Mutating a minibinder against a bacterial tRNA-specific adenosine deaminase

The target was the tRNA-specific adenosine deaminase of Alphaproteobacteria.

Target sequence: MTIALNLAQIAAESGEVPVGAVIINKSGQLIARAHNQVESPPDPVGHAEILALRAAAKIIGSPRLMQCDLIVTLEPCAMCAQAIAHARIRRLIFGAYNQNNGGVEHGARIFNQLSCHHQPEVIGGVEETAASCLLKAFFITRRQNNN

Starting binder sequence: QIQRQRNPNARIRLEIEVDERARQVIIRAYIRYRDGSEARLRITTPIQRIEEELRRRGEYYEIEFEHQGGREELELYPRDRRRLEFRARLRVHQ

This is the structural model for those sequences.
Amino acid sequence: MTIALNLAQIAAESGEVPVGAVIINKSGQLIARAHNQVESPPDPVGHAEILALRAAAKIIGSPRLMQCDLIVTLEPCAMCAQAIAHARIRRLIFGAYNQNNGGVEHGARIFNQLSCHHQPEVIGGVEETAASCLLKAFFITRRQNNN
Amino acid sequence: QIQRQRNPNARIRLEIEVDERARQVIIRAYIRYRDGSEARLRITTPIQRIEEELRRRGEYYEIEFEHQGGREELELYPRDRRRLEFRARLRVHQ
Repeated sequence: MTIALNLAQIAAESGEVPVGAVIINKSGQLIARAHNQVESPPDPVGHAEILALRAAAKIIGSPRLMQCDLIVTLEPCAMCAQAIAHARIRRLIFGAYNQNNGGVEHGARIFNQLSCHHQPEVIGGVEETAASCLLKAFFITRRQNNN
Repeated sequence: QIQRQRNPNARIRLEIEVDERARQVIIRAYIRYRDGSEARLRITTPIQRIEEELRRRGEYYEIEFEHQGGREELELYPRDRRRLEFRARLRVHQ
């Protein structure tokens, strides 16, 4: 989680929503890391989770990441939750809950849908306070700048 | 079910729910540390995974997580496997 939080801070400094993600293998080795990149360059699906999954798949040489954990600072949205299932991720670990736009424990609850045929183990609330504070700080600052 | 546990490093409260249709266990762990900090974990895992881990580890299911940058383990020891009742222990790493 510490690396993912640092990546989220990097996204915030670039004007992106501060979401960071890492993928580790079963041995705990870092395979891939990413942060949110939606605004620059413009990419409507440039979420930290998507970028991390793509990078890990390339490094491992497989679209199936069954021995990997994904660690992300914010509860994945519905798009990213389904992508995590497609990648056959073993374990999803997330920090802050996303009541409005989340797709794992809120909203569509993708892993519980009949159309989703892979369910990772899910651990939510890891470093919740640190992850939430980073998001709150970003939106306060962005509101002041866009006024 | 609400299961409350005492631990020398923290106070632990477990809420355990079984989703029989999805064949999953939902574990909510509320941990209050001696320094006043808290952790609220929600773990969703297949029943089969718990059973496999109990066989492999020889009596407990382990959840690794981070708190204030430190690595910690929540260990769940079965009291009654039929009811998925557990005693909790917290291990803190540096």

All structures and binding effects here were computed rather than measured, so they may be mistaken.

The first step, Arg40Pro in a binder loop, left predicted binding about the same. Arginine had formed a salt bridge with target Glu128, whereas proline rested against that residue and made a backbone hydrogen bond to target Tyr97. The trade appeared even, and the starting sequence remained the working design.

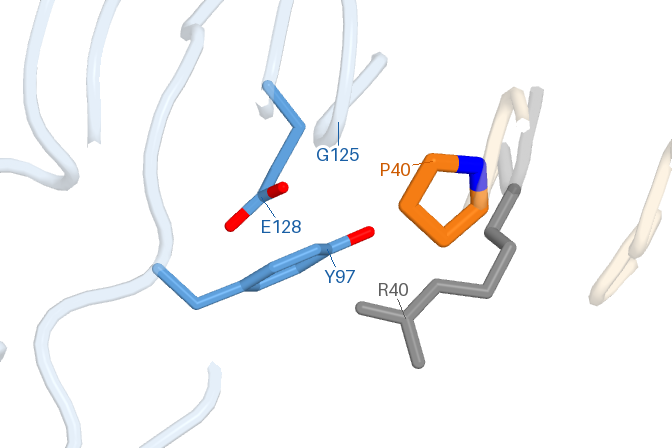
Arg40Pro, with the old side chain in gray, the new one in orange, and target Tyr97, Gly125 and Glu128 in blue. In every panel, a dashed line is a polar contact in that particular model; a bond that most other predictions lack is treated as absent in the text.

Arg40Ile gave a predicted gain and was kept. Isoleucine also gave up the salt bridge and only grazed target Gly124 and Gly125, so its own contacts explained little. The benefit may have come from adjustments elsewhere, including new contacts from binder Gln24, Leu41 and Pro46 to target Asn112, Gly125 and Gln119, respectively.

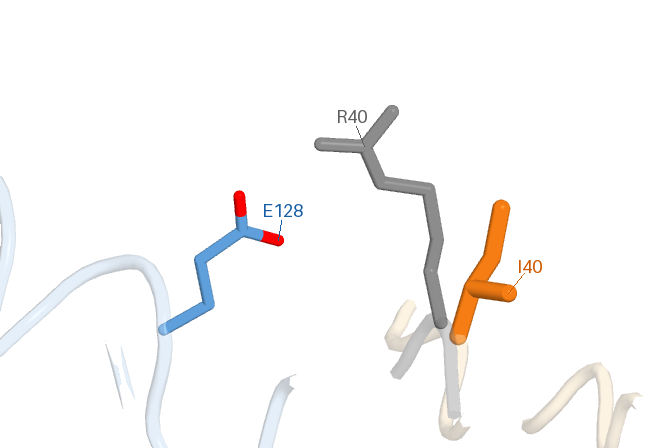
Arg40Ile beside target Glu128.

Arg42Tyr with His67Asn scored below the working design. On binder strand 4, tyrosine retained the backbone pairing with target Gly124 and reached target Tyr97 and Val122, but lost arginine's salt bridge to target Glu105. Asn67, on strand 5, merely brushed target Glu127. The binder shifted, and its Leu41 and Ile43 lost their packing, which may have outweighed the new contacts.

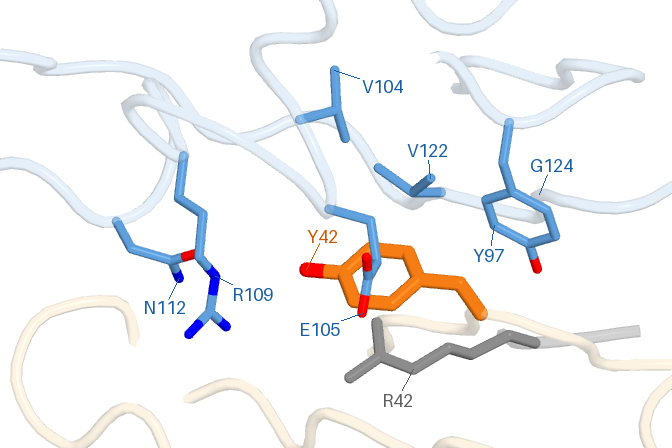
Arg42Tyr among target Tyr97, Glu105, Arg109, Val122 and Gly124.

Ile40His together with Arg42His produced a large predicted loss. Binder His40 made only glancing contacts, while His42 lay against target Tyr97 and Glu105, replacing the salt bridge to the latter with a hydrogen bond. Weaker charge pairing could have contributed, but the two mutations could not be judged separately.

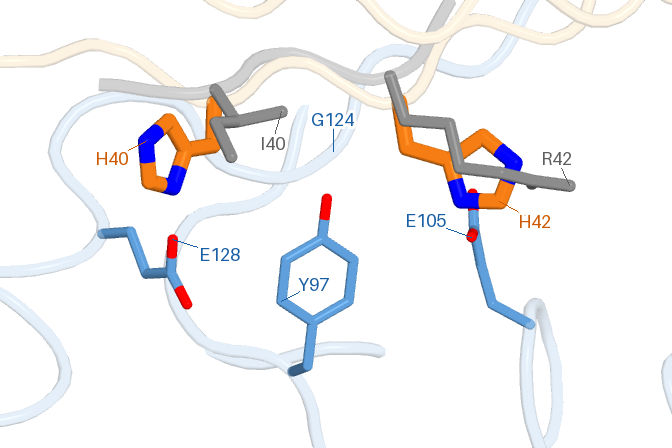
Ile40His and Arg42His with target Tyr97, Glu105, Gly124 and Glu128.

With Ile40Pro and His67Asn, predicted binding was much weaker. The variant could not be placed reliably on the target, leaving no new contacts to interpret. The working design still carried only Arg40Ile.

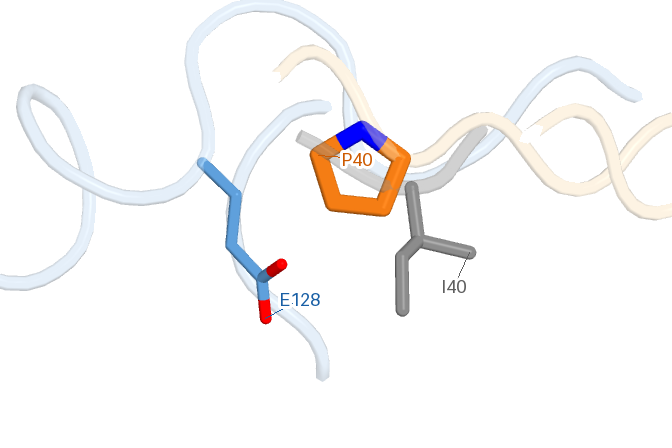
Ile40Pro near target Glu128.

Arg42Tyr paired with Glu72Tyr was computed to be favorable, and both were carried forward. In place of the salt bridge, Tyr42 packed against target Phe94, Tyr97, Glu105 and Val122, while its backbone bonded to target Tyr97 and Gly124. An aromatic ring plausibly suited this largely nonpolar patch, and binder Arg28 now supplied a salt bridge to target Glu105. Position 72, on strand 6, had no lasting target contact before or after. Even so, Tyr42 could not take sole credit, having scored lower when paired with Asn67.

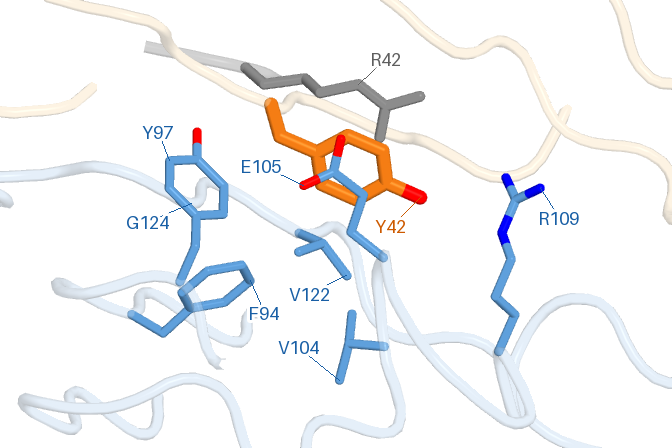
Arg42Tyr with target Phe94, Tyr97, Glu105, Val122 and Gly124.

Gln24Thr, on strand 3, was predicted to be tolerated but brought no gain and was not kept. Glutamine had only skimmed target Phe111, Asn112 and Gln119, and threonine still skimmed the last two, so little seemed at stake.

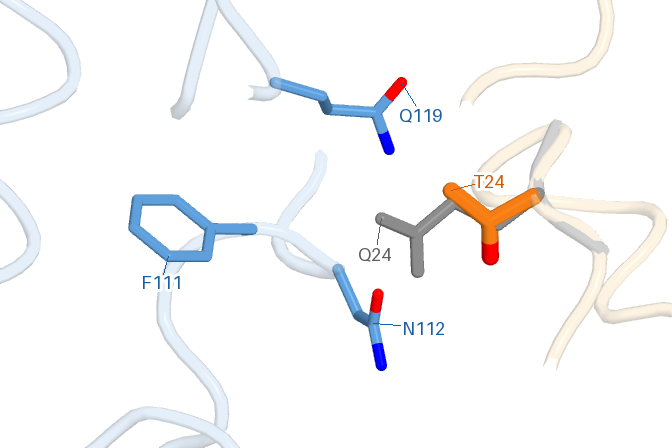
Gln24Thr near target Phe111, Asn112 and Gln119.

Thr44Ala scored level with the working design and was set aside. This strand 4 position paired with target Val122 through the backbone, which alanine could do equally well. Binder Tyr42 lost its contact with target Phe94 at no evident cost.

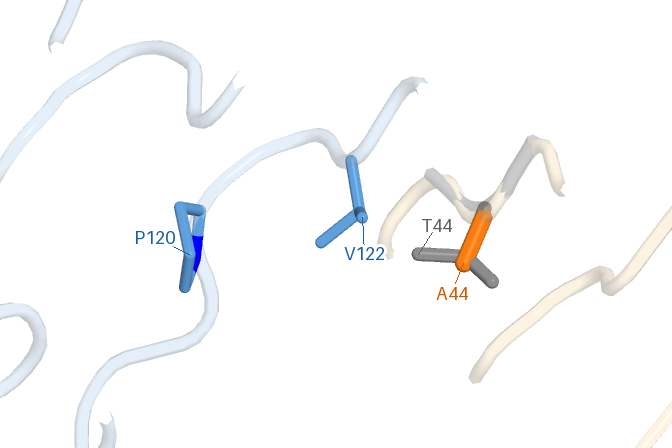
Thr44Ala beside target Pro120 and Val122.

The next step, Ile63Lys with Glu64Arg on strand 5, was computed to be unfavorable. Ile63 had packed against target Glu121 and Ile123. Lysine exchanged that packing for a salt bridge to Glu121, and binder Thr45 lost its hold on the same glutamate. Position 64 kept its backbone hydrogen bond to target Arg91. The new charge pair apparently did not repay the lost contacts.

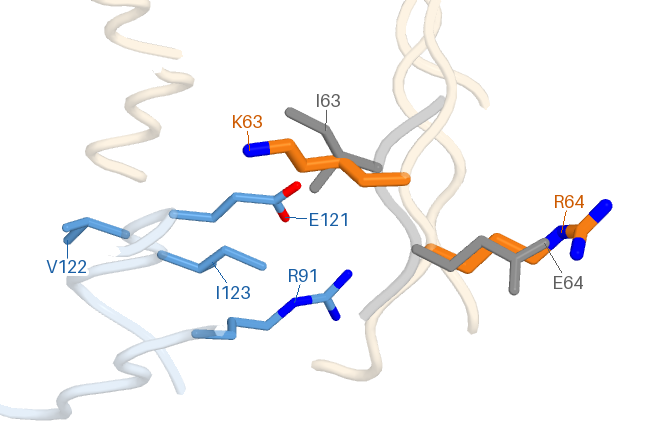
Ile63Lys and Glu64Arg with target Arg91, Glu121, Val122 and Ile123.

Glu64Arg with Leu84Asn made no appreciable difference to predicted binding, and neither was kept. The backbone bond to target Arg91 survived again, and position 84, on strand 7, made no stable contact either way. This pointed to Ile63Lys as the likelier cause of the preceding loss.

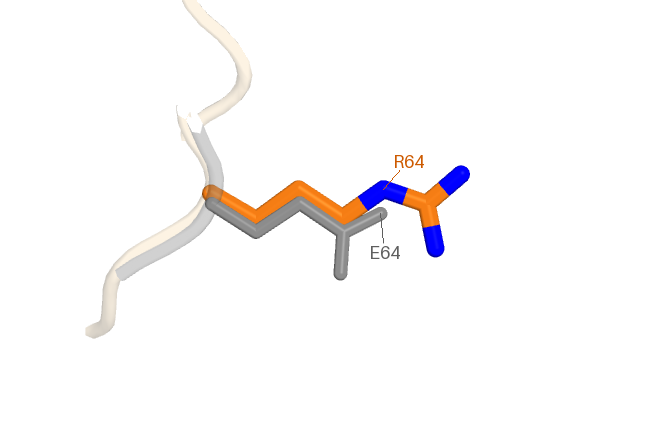
Glu64Arg, with no target residue near enough to be drawn.

Arg28Lys and Arg49Asp together were predicted to be severely damaging. Binder Arg28, on strand 3, had paired with target Glu105, and Arg49, in the binder's helix, had hydrogen-bonded to the backbone of target Arg90 and Gln119. No dependable bound structure emerged. Aspartate seemed the more suspect change, being short, unable to donate those bonds and negatively charged near target Glu121, but it was not tested alone.

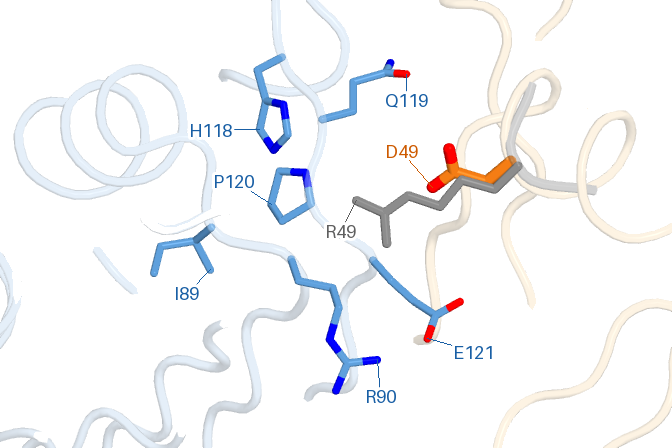
Arg49Asp, laid onto the earlier design's pose, with target Arg90, Gln119 and Glu121.

Arg21Gly with Ile40Val scored about the same as the working design, which stayed as it was. Glycine removed only a faint touch between a binder loop and target Leu114. Valine preserved the hydrogen bond that Ile40 by now made to target Tyr97, unsurprising for a backbone interaction.

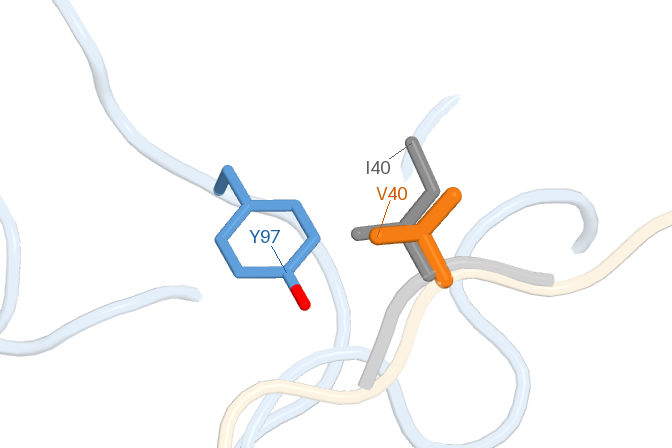
Ile40Val beside target Tyr97.

Ile40Pro and His67Asn were then tried again, and predicted binding was stronger, so both entered the working design. Their own contacts did not explain the gain: position 40 still bonded to target Tyr97, and Asn67, like the histidine in this background, lay against target Val126 and bonded to the backbone of target Glu127. Elsewhere, binder Gln24 gained hydrogen bonds to target Phe111 and Asn112, and binder Ala39 settled against target Glu128. The same pair had caused a large predicted loss before Tyr42 and Tyr72 arrived. Perhaps proline now stiffened a loop that was already suitably placed.

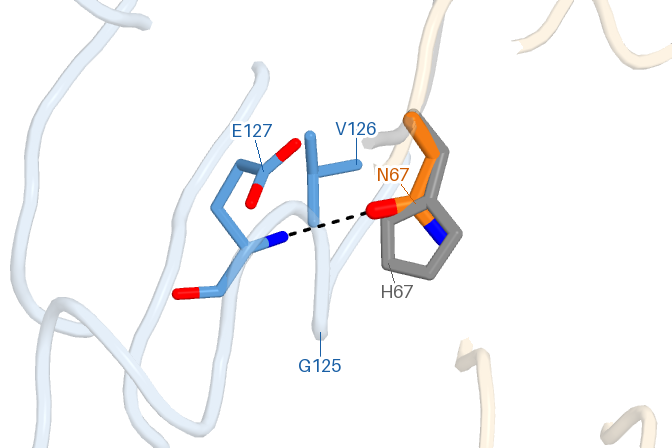
His67Asn alongside target Gly125, Val126 and Glu127.

Phe65Val alone brought a large predicted loss. From strand 5, the phenylalanine had covered target Ile123 and Val126, and with valine the binder had no well-defined placement. The smaller side chain, although hydrophobic, probably could not span that patch.

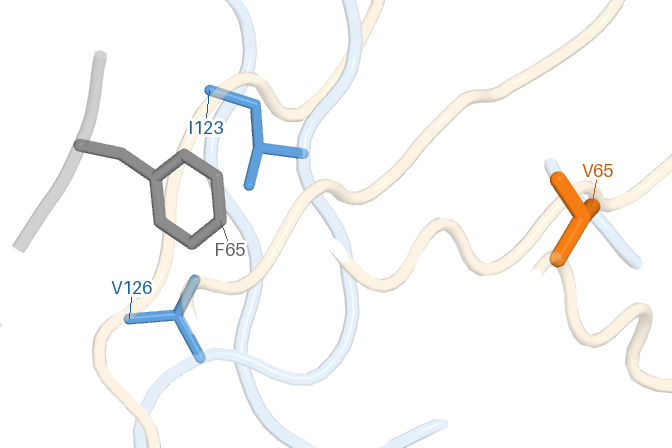
Phe65Val, laid onto the earlier design's pose, with target Ile123 and Val126.

Tyr42Val combined with Ile43Arg scored far below the working design. The modelled complex was too uncertain to read. The pair removed the ring lying on target Phe94, Tyr97, Glu105 and Val122 and introduced a charge where isoleucine had lightly touched target Val122 and Ile123. Either could have disrupted this stretch of strand 4.

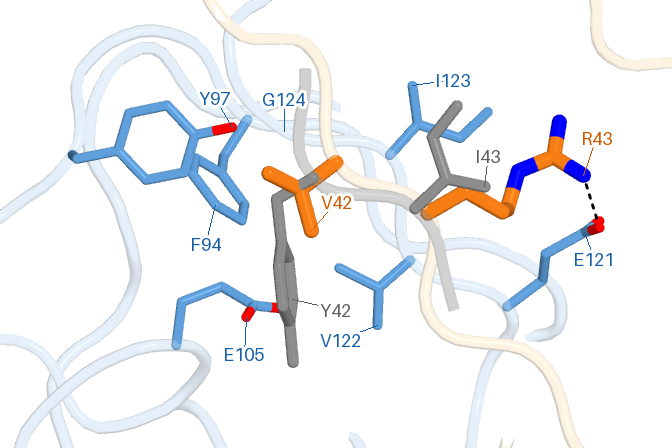
Tyr42Val and Ile43Arg with target Phe94, Tyr97, Glu105, Val122 and Ile123.

Ala22Glu with Arg49Lys weakened predicted binding. In its loop, Glu22 kept alanine's contacts with target Asn112 and Gln119. Lys49 formed a salt bridge with target Glu121 but abandoned arginine's packing on target Arg90 and its bonds to the backbone of Arg90 and Gln119. This suggested that the branched guanidinium group mattered beyond its charge, though a cost from Glu22 could not be excluded.

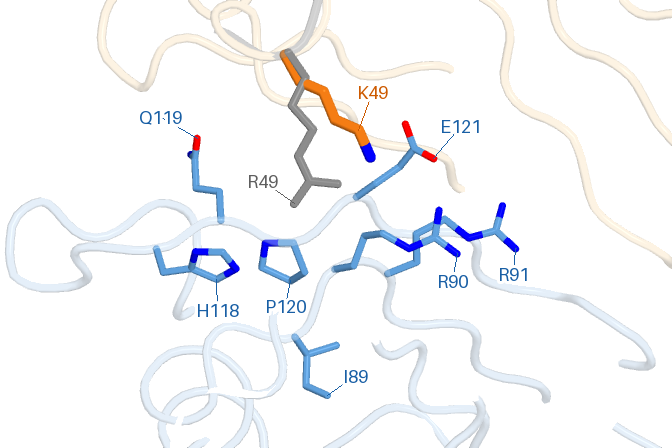
Arg49Lys among target Arg90, Arg91, Gln119 and Glu121.

Arg21Met was computed to be neutral and was not adopted. Both side chains only just reached target Leu114, consistent with the earlier tolerance of glycine at this peripheral position.

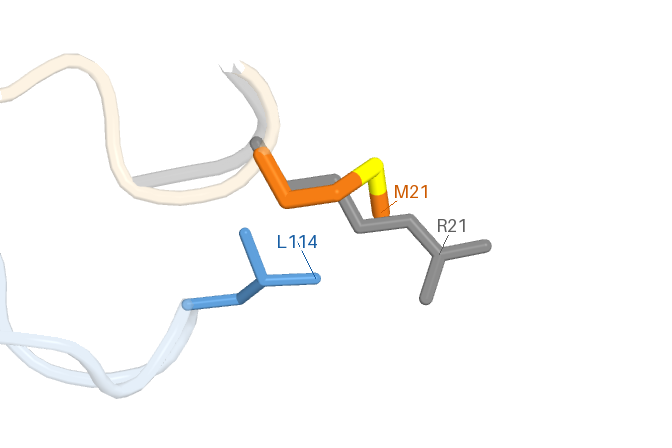
Arg21Met near target Leu114.

Arg23Ala with Arg28Phe, both on strand 3, was computed to be strongly unfavorable. Position 23 stayed in marginal contact with target Gln119, but phenylalanine could not maintain the salt bridge to target Glu105, and binder Ala39, Tyr42 and Phe65 each lost some packing. Losing that bridge seemed the likelier cause, even though it also removed a positive charge from beside target Arg109.

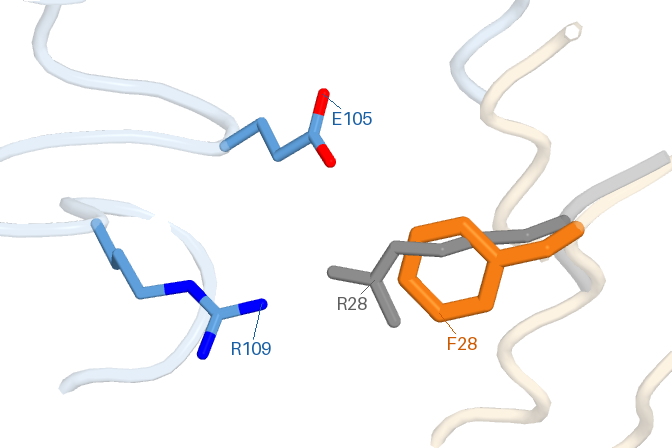
Arg28Phe with target Glu105 and Arg109.

The best design overall carried Arg40Pro, Arg42Tyr, His67Asn and Glu72Tyr. Its predicted binding was far stronger than that of the starting binder, and its interface was modelled with confidence.

Final binder sequence: QIQRQRNPNARIRLEIEVDERARQVIIRAYIRYRDGSEAPLYITTPIQRIEEELRRRGEYYEIEFENQGGRYELELYPRDRRRLEFRARLRVHQ

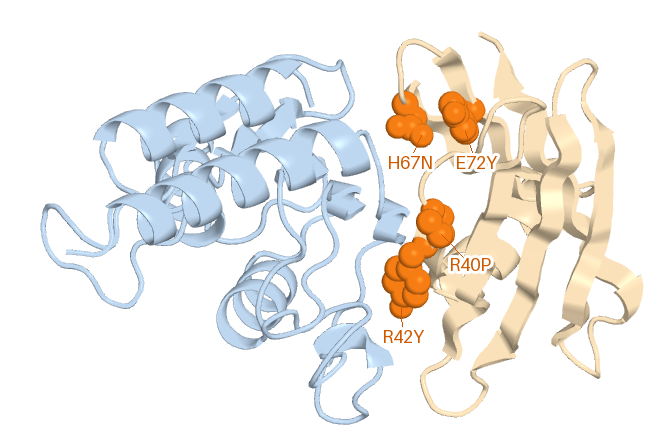
The final complex, with the target in pale blue, the binder in pale orange and the side chains that differ from the start as orange spheres.

Taken together, the predictions favored a binder whose strand 4 paired with the target's Val122 to Gly124 strand through the backbone of positions 42 and 44. Around that pairing they favored bulky side chains on nonpolar surfaces: Tyr42, as tested alongside Tyr72, against target Phe94, Tyr97 and Val122; Ile63 against target Ile123; and Phe65 across target Ile123 and Val126. Of these, only the ring at 65 was tested by a lone mutation.

On the polar side, the predictions favored Arg28 facing target Glu105 and Arg49 reaching the target backbone at Arg90 and Gln119, although both were only changed in pairs. Binder Thr45 and Tyr61 hydrogen-bonded to target Glu121 but were never varied. Pro40 and Asn67 helped together only once both new tyrosines were present, while binder positions 21, 44 and 64 accepted other side chains. The changes to avoid, by these predictions, were shrinking the rings at 42 and 65, placing charges at 43 or 63 beside target Ile123, and replacing the arginines at 28 and 49, even where the replacement offered a new salt bridge.